Side-chain recognition of Pcc1 by an antibody Fv

The target was Pcc1, a protein annotated as a transcription factor, from the archaeal lineage Candidatus Marsarchaeota group 2. Its site paired a helical face, with hydrophobic and acidic side chains, and an adjoining stretch of β-sheet.

Target sequence: MYSKRMVRRLWPSPSEVCSVSTSTLGLTEVDAELCVHMVSPAQAESVYWAVLPEVETWPRGATSVRLTLSGSTVCAYIHATRISDMRAALNSVGSWLHVAATLLGEVA

Starting Fv: VH: QVQLQQPGAELVKPGASVKLSCKASGYNFLYDYMNWVKQRPGQGLEWIGNVLPRNGVTNYNEKFKNKATLTVDTSSSTAYMQLSSLTSDDSAFYYCVRTVNLIEPYWGQGTLVTVSA VL: EIVMTQAAPSVPVTPGESVSISCRSSKSLLSYGGINRLNWFLQRPGQSPQLLIYRASDRASGVPDRFSGSGSETAFTLRTSRVEAEDVGVYYCMQVASDTRTFGSGTKLELK

Predicted starting complex, target first:
Amino acid sequence: MYSKRMVRRLWPSPSEVCSVSTSTLGLTEVDAELCVHMVSPAQAESVYWAVLPEVETWPRGATSVRLTLSGSTVCAYIHATRISDMRAALNSVGSWLHVAATLLGEVA
Amino acid sequence: QVQLQQPGAELVKPGASVKLSCKASGYNFLYDYMNWVKQRPGQGLEWIGNVLPRNGVTNYNEKFKNKATLTVDTSSSTAYMQLSSLTSDDSAFYYCVRTVNLIEPYWGQGTLVTVSA
Amino acid sequence: EIVMTQAAPSVPVTPGESVSISCRSSKSLLSYGGINRLNWFLQRPGQSPQLLIYRASDRASGVPDRFSGSGSETAFTLRTSRVEAEDVGVYYCMQVASDTRTFGSGTKLELK
């Protein structure tokens, strides 16, 4: 289905023209949600409070990070205007969550 | 420019319910908790609760969990608080307050609710 | 629940005087990184509350440097030097160390 539609454009037939592309999108905003589900509410709370200072010192600009705690789950919500900034933010936040969970005795 | 728009006043009867609105603009509504704060005239501040618009998850002050219901409409960037079974003790200013990672830098102007027979 | 206590309901001051307002919590507000999760607000007559200090000691944007916050764990102080007429109002502390929030009862700063 995907590839058939990509090669088909000859004449003004009303058939649906569908091209699916892996090209870079023209973006104005990118949002991401990264959630870590812990074994207990106590672990999640410890991870939340350990990571929060890093989130609070996040450089100002078009990129923002918010950290939330709900039950046994810690979520980070990231807003950026460029994919490269989103990639960098995801790498940083993911590393902070991983390090905090490891150092605070997470049992995977 | 961040704005939190609230109606100036609501007049309601005892036993009824009221739904207060807070229309947000100038920031990404989904990712900041919206808080509600009560202040009776001439008295102090009481935190009622908050809601994260992204997922609708709420936290309530135990005192208010049978009085207030917090919801959001993400399509209109509007937070709502419903107050039920109104009494004279519910007559107060009610503020909506945006939280930025535990910091409350932006307050609405408040809605004065008057409960009068 | 974390109870916040402001023992003084009001403090009379003369313009130009320095003043301190106290706030105590029933539990430690100290969090990871040595950060105390306490905010201070000023509510001027007829206005919404305004954030002055967050994390016990950090001034909010636009707040004059005559305002400062100090303290740790369960005891906190807001100080304003050289009090001005615009500093009149009610000062509230608020804990943000849990998933709930608790305000102190407020301390009214009044000109003598």

In the starting design, light-chain loops and heavy-chain CDR3 covered target W49, A50, L52, P53 and E56 on the helix. The heavy chain also reached target E33, R66, T68 and Y77 on the strands. Numbering runs sequentially along each chain. All structures and binding changes were computed, not measured, and each outcome reflects a model's assessment of that mutant's interface.

Heavy-chain D32Y replaced an aspartate that lay against target R66 and formed a salt bridge with it. In summary, the prediction was a large setback from the starting design. The mutant could not be placed reliably on the target, probably because tyrosine removed the countercharge to the arginine and added bulk.

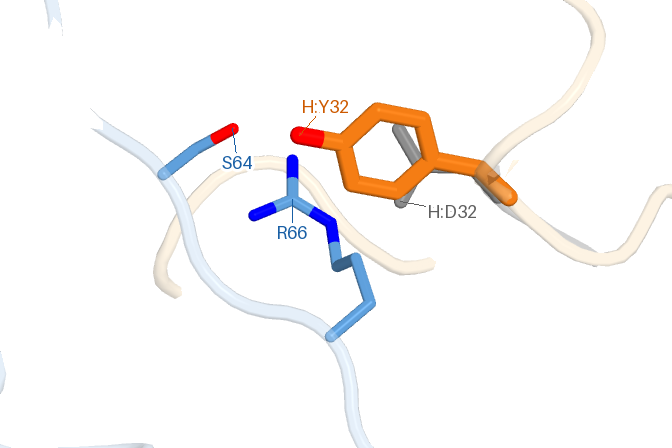
Heavy-chain D32Y is overlaid on the earlier pose near target S64 and R66, with the old side chain gray, the new one orange and target residues blue. Here and below, any dashes link polar atoms that lie close in one sampled model; the text counts only contacts that most of the models share.

Light-chain I35V shortened a side chain resting on target P53. Against the running best, predicted binding was stronger, and the mutation was kept. Valine still touched the proline, so the contacts did not explain the gain.

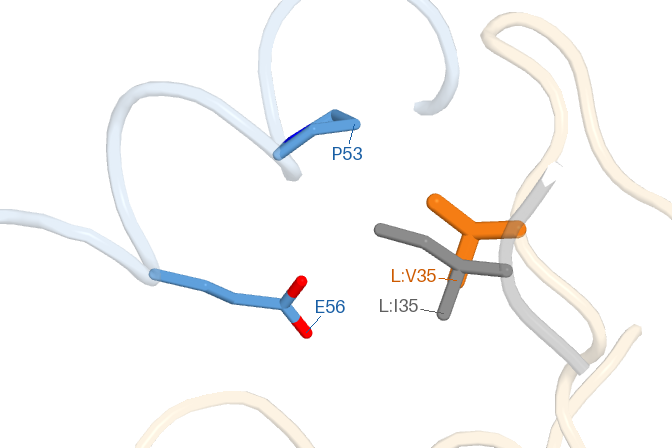
Light-chain I35V is shown with target P53 and E56.

Heavy-chain D32Y was evaluated again, now alongside light-chain V35, with the aspartate still paired to target R66. This binder was expected to bind far more weakly than the running best. Its position was again uncertain, reinforcing the inference that the charge pair mattered.

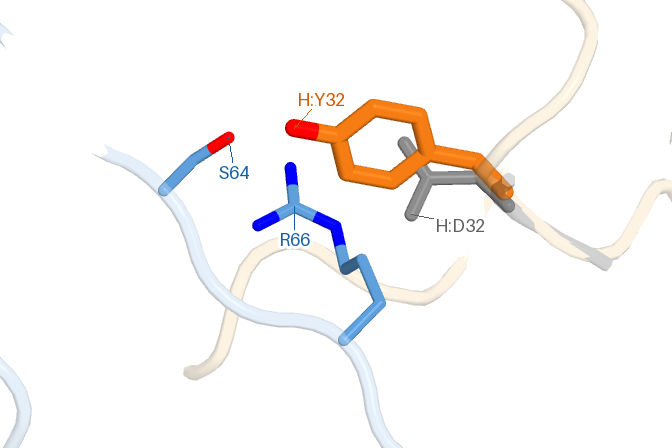
Heavy-chain D32Y is overlaid on the earlier pose near target S64 and R66.

Light-chain D99T altered a CDR3 residue with no consistent target contact. The computed result was an improvement, and the mutation was carried forward. Threonine grazed target E45 and L69. Heavy-chain N55 gained a hydrogen bond to target S70 and heavy-chain V57 settled against that serine, while light-chain V35 left target P53. Removing a negative charge near the glutamate may have let the Fv seat more favorably.

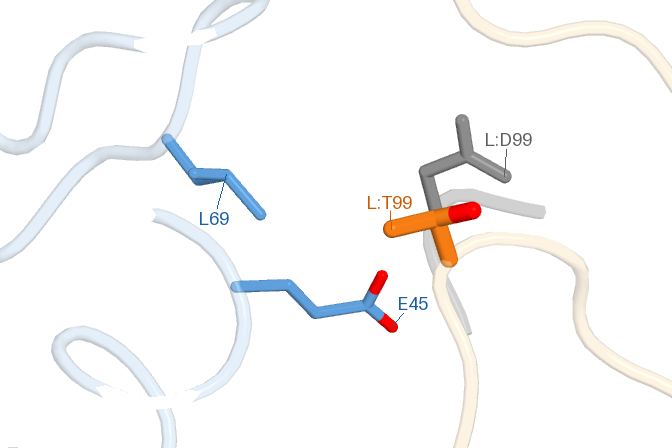
Light-chain D99T is shown with target E45 and L69.

Light-chain Y32F removed the hydroxyl from a ring lying against target W49, A50 and L104. Relative to the running best, modelled binding was weaker. Phenylalanine kept the same partners, while heavy-chain L52 gained target Y77 and heavy-chain Y31 lost target R66. These shifts offered no clear explanation.

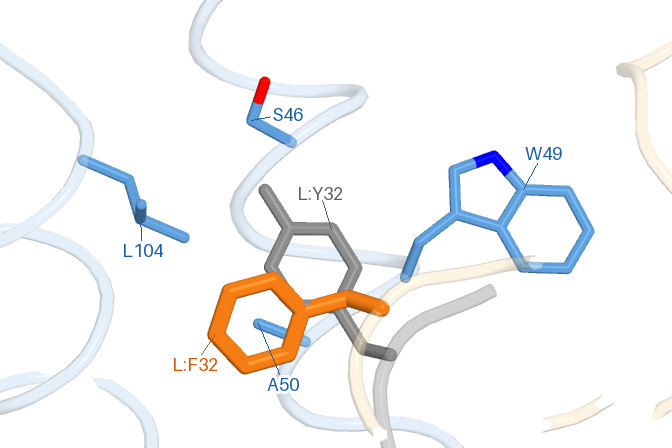
Light-chain Y32F is shown with target S46, W49, A50 and L104.

The next mutant was heavy-chain L52Y + heavy-chain N101Q + light-chain Y32L. The original leucine touched target T68, and the tyrosine covered target W49, A50 and L104. The asparagine lay against target R66 and hydrogen-bonded to the backbone of target V65 and L67. This binder was predicted to bind far more weakly than the running best. No dependable binding mode emerged. A longer amide might have missed its backbone partners, but no single mutation could be blamed.

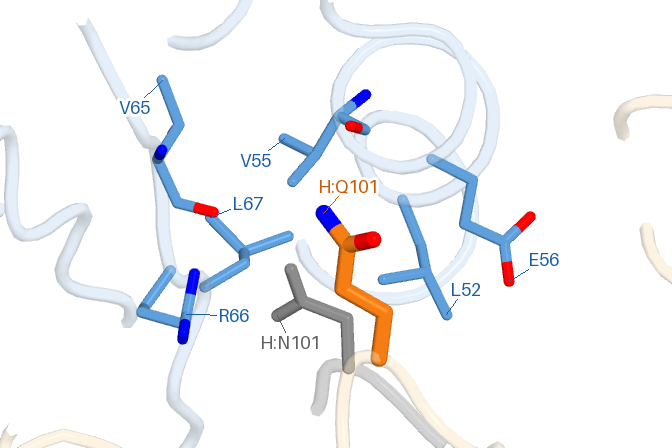
Heavy-chain N101Q is overlaid on the earlier pose among target L52, V55, E56, V65, R66 and L67.

Heavy-chain N101D exchanged that same backbone-binding amide for a carboxylate of similar shape. The prediction amounted to a large setback. Aspartate lost the hydrogen bonds and lay against target E56. Heavy-chain V100, heavy-chain I103 and light-chain Y32 lost contact with target R66, E56 and L104, respectively. Asparagine can both donate and accept hydrogen bonds, whereas charged aspartate only accepts them. That limitation, along with repulsion from the glutamate, probably accounted for the loss.

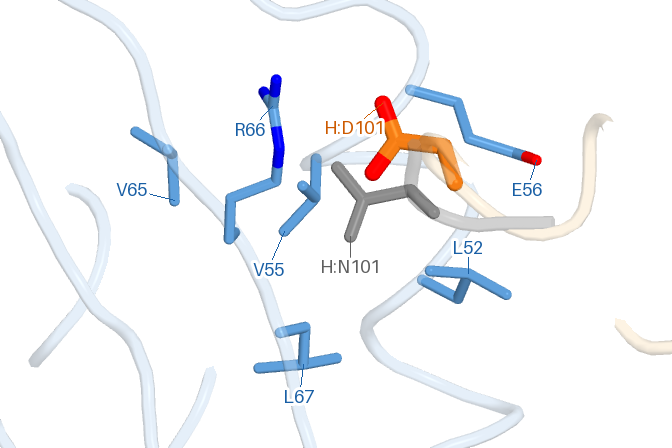
Heavy-chain N101D is shown with target L52, V55, E56, V65, R66 and L67.

Heavy-chain Y33E + heavy-chain N55T + light-chain Y32V altered both sides of the interface. Heavy-chain Y33 had touched target T68 and hydrogen-bonded to the backbone of target L69, heavy-chain N55 had bonded to target S70, and light-chain Y32 had covered target W49, A50 and L104. Against the running best, computed binding was much weaker.

The new glutamate made no lasting contact, threonine only brushed target Y77, and valine no longer reached target L104. Light-chain S31 moved against target W49, but contacts elsewhere disappeared, including a salt bridge from heavy-chain E104 to target R60. Lost hydrogen bonds and aromatic surface probably contributed, though their shares could not be separated.

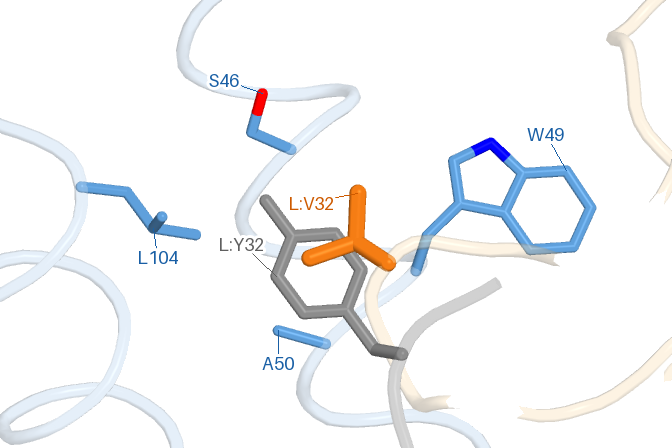
Light-chain Y32V is shown with target S46, W49, A50 and L104.

Heavy-chain R54K kept the positive charge of a residue that formed a salt bridge with target E33. This binder was expected to bind more weakly than the running best. Lysine scarcely reached the glutamate, although light-chain V35 regained target P53. Arginine's longer reach and broad guanidinium group probably suited the pairing better.

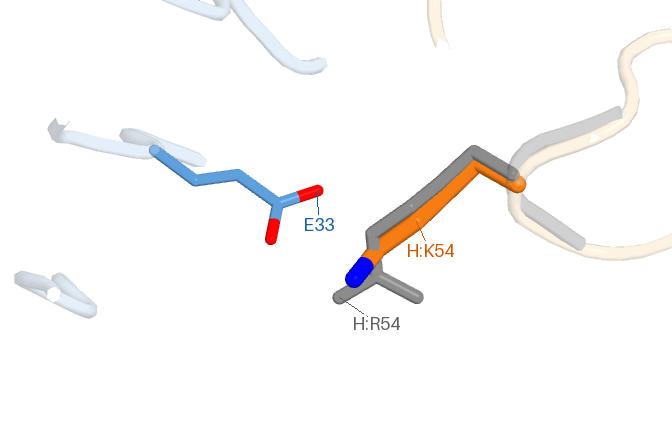
Heavy-chain R54K is shown with target E33.

Light-chain V96R replaced a small side chain that just brushed target W49. In summary, the model indicated a large setback. The Fv could not be positioned with confidence, perhaps because a long, charged residue fitted poorly beneath this hydrophobic part of the interface.

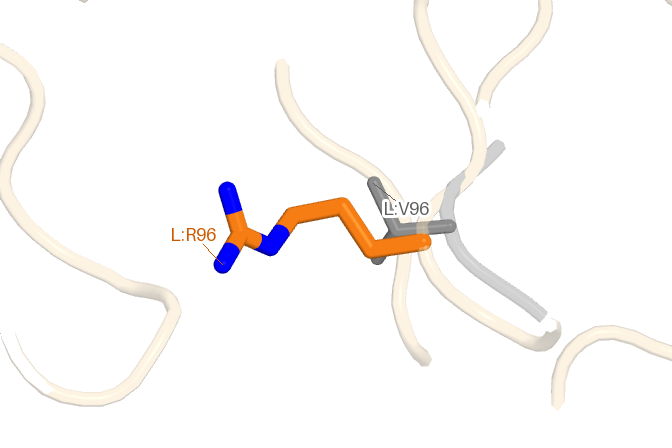
Light-chain V96R is shown, with no target residue close enough to be drawn.

Heavy-chain Y31V + heavy-chain D32Q + light-chain R37W came next. The tyrosine had touched target R66 and Y77, and the aspartate had paired with target R66. The arginine had lain along target W49 and L52 while pairing with target E56. Compared with the running best, predicted binding was far weaker. The arrangement of the complex was uncertain. Removing salt bridges on both helix and sheet was a plausible cause, but these mutations were not tested singly.

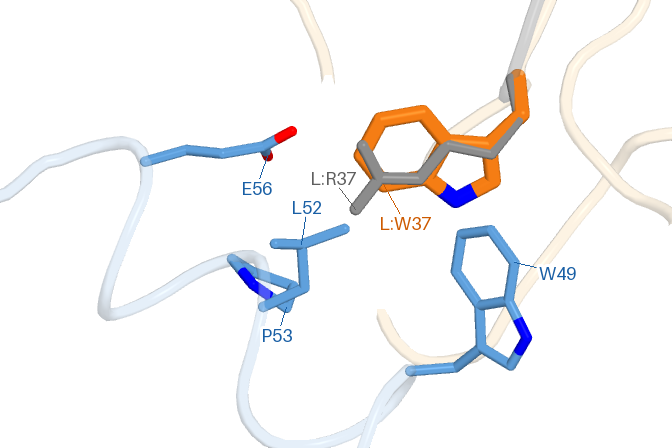
Light-chain R37W is overlaid on the earlier pose near target W49, L52, P53 and E56.

Heavy-chain L52Q put a polar side chain in place of the leucine resting on target T68. This binder was modelled as binding more weakly than the running best. Glutamine kept that contact and added a hydrogen bond to the backbone of target L69. However, heavy-chain Y31 lost target R66, and heavy-chain N55 lost its bond to target S70. The new bond apparently did not repay the disturbance around it.

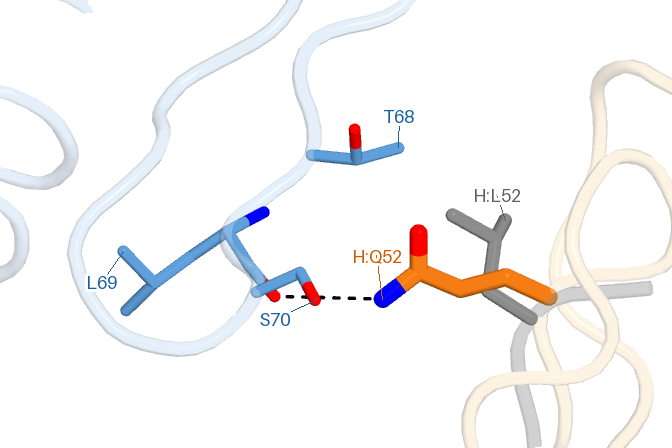
Heavy-chain L52Q is shown with target T68, L69 and S70.

Heavy-chain L52M offered a flexible, nonpolar substitute for the same leucine on target T68. The computed outcome was a large setback. Methionine only skimmed the threonine, the neighboring contacts lost with glutamine vanished again, and light-chain Y32 left target L104. Together, these mutants suggested that leucine's compact, branched shape mattered more than hydrophobicity alone.

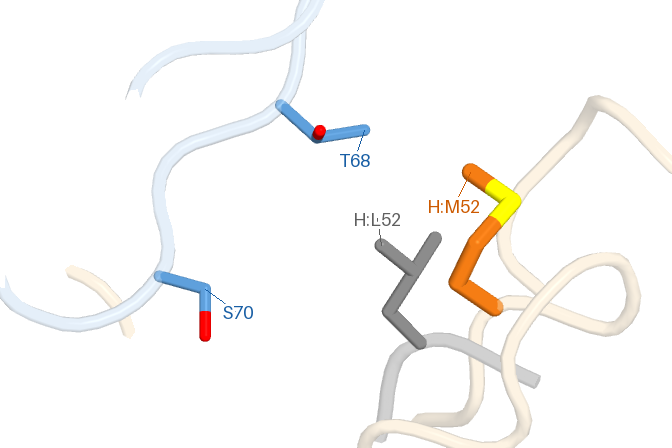
Heavy-chain L52M is shown with target T68 and S70.

Heavy-chain P105Y + light-chain S31G + light-chain Y32F changed a proline with no regular target contact, a serine grazing target W49, and the ring on target W49, A50 and L104. Against the running best, predicted binding was stronger, and all three mutations were kept.

Neither the new tyrosine nor the glycine made steady target contact, and phenylalanine retained the ring's partners. Light-chain V35 returned to target P53, while heavy-chain Y31 lost target R66. Since light-chain Y32F alone had been unfavorable, the gain presumably depended on one or both companions, perhaps through altered loop conformation.

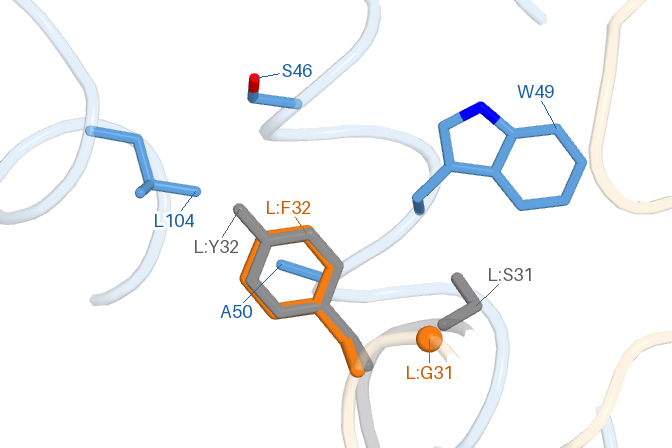
Light-chain Y32F + S31G is shown with target S46, W49, A50 and L104.

Heavy-chain I103G removed a side chain that leaned on target E56. This binder was expected to bind more weakly than the running best. Glycine made no stable contact, and light-chain V35 slipped off target P53. Lost packing, possibly with added loop flexibility, was the likely cause.

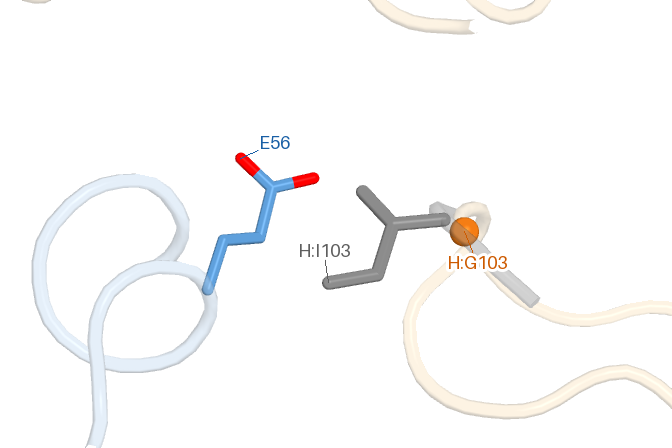
Heavy-chain I103G is shown with target E56.

Light-chain V96W put a large aromatic ring where valine lightly touched target W49. The prediction was a large setback, with no trustworthy placement of the Fv. Because neutral tryptophan failed as arginine had, limited space seemed a better explanation than charge.

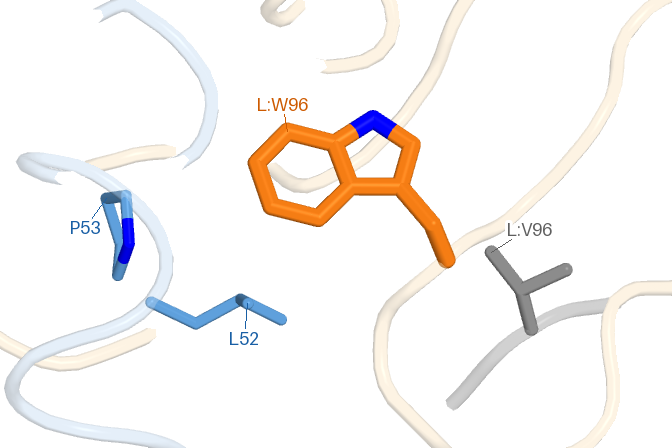
Light-chain V96W is shown with target L52 and P53.

Heavy-chain I103A trimmed the isoleucine on target E56 to a methyl group. Relative to the running best, modelled binding was weaker. Alanine also failed to hold the contact, suggesting that side-chain reach mattered here, beyond any flexibility introduced by glycine.

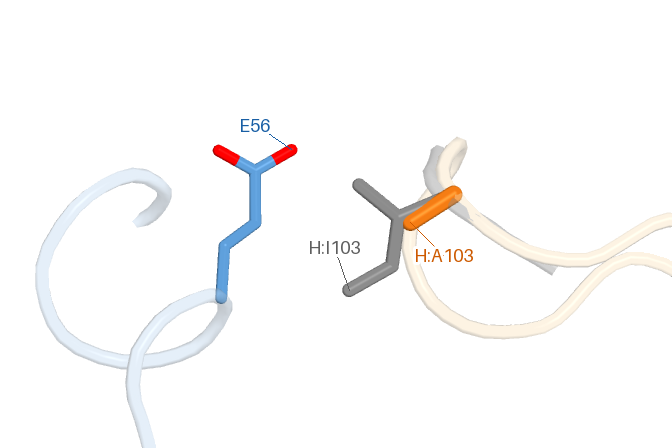
Heavy-chain I103A is shown with target E56.

The best design overall carried heavy-chain P105Y and light-chain S31G + Y32F + I35V + D99T. It was predicted to bind far more strongly than the start, with a confidently modelled interface.

Final Fv: VH: QVQLQQPGAELVKPGASVKLSCKASGYNFLYDYMNWVKQRPGQGLEWIGNVLPRNGVTNYNEKFKNKATLTVDTSSSTAYMQLSSLTSDDSAFYYCVRTVNLIEYYWGQGTLVTVSA VL: EIVMTQAAPSVPVTPGESVSISCRSSKSLLGFGGVNRLNWFLQRPGQSPQLLIYRASDRASGVPDRFSGSGSETAFTLRTSRVEAEDVGVYYCMQVASTTRTFGSGTKLELK

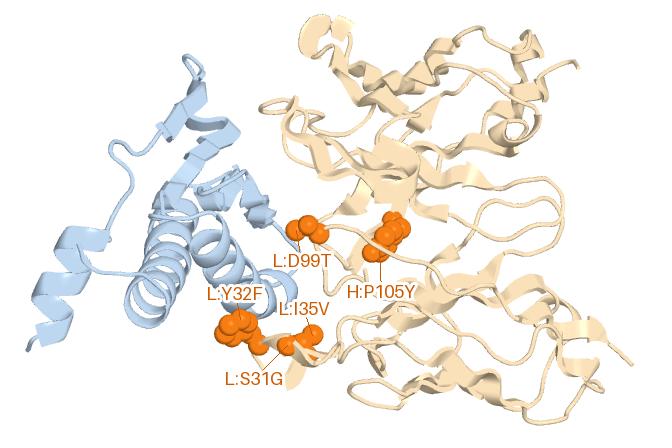
The final complex is shown with the target pale blue, the binder pale orange and side chains that differ from the start as orange spheres.

On the sheet, the predictions favored matched charges and precise polar contacts: heavy-chain D32 for target R66, heavy-chain R54 for target E33, and the amide of heavy-chain N101 for the backbone of target V65 and L67. Branched heavy-chain L52 suited target T68, flanked by heavy-chain Y33 and N55, which bonded to target L69 and S70.

On the helix, the favored design placed an aromatic ring at light-chain 32 over target W49, A50 and L104, heavy-chain L102 against target W49 and L52, and light-chain V35 on target P53. Target E56 was paired with light-chain R37 and R55 and covered by heavy-chain I103, while heavy-chain E104 paired with nearby target R60. Several of these binder residues were never varied alone, so their importance rests on modelled contacts.

The predictions disfavored acids at light-chain 99 and heavy-chain 101, bulk at light-chain 96, and truncation of heavy-chain 103. Even conservative replacements at heavy-chain 52 and 54 were costly. The computed gains came from designs that preserved the central salt bridges and backbone hydrogen bonds while adjusting their surroundings.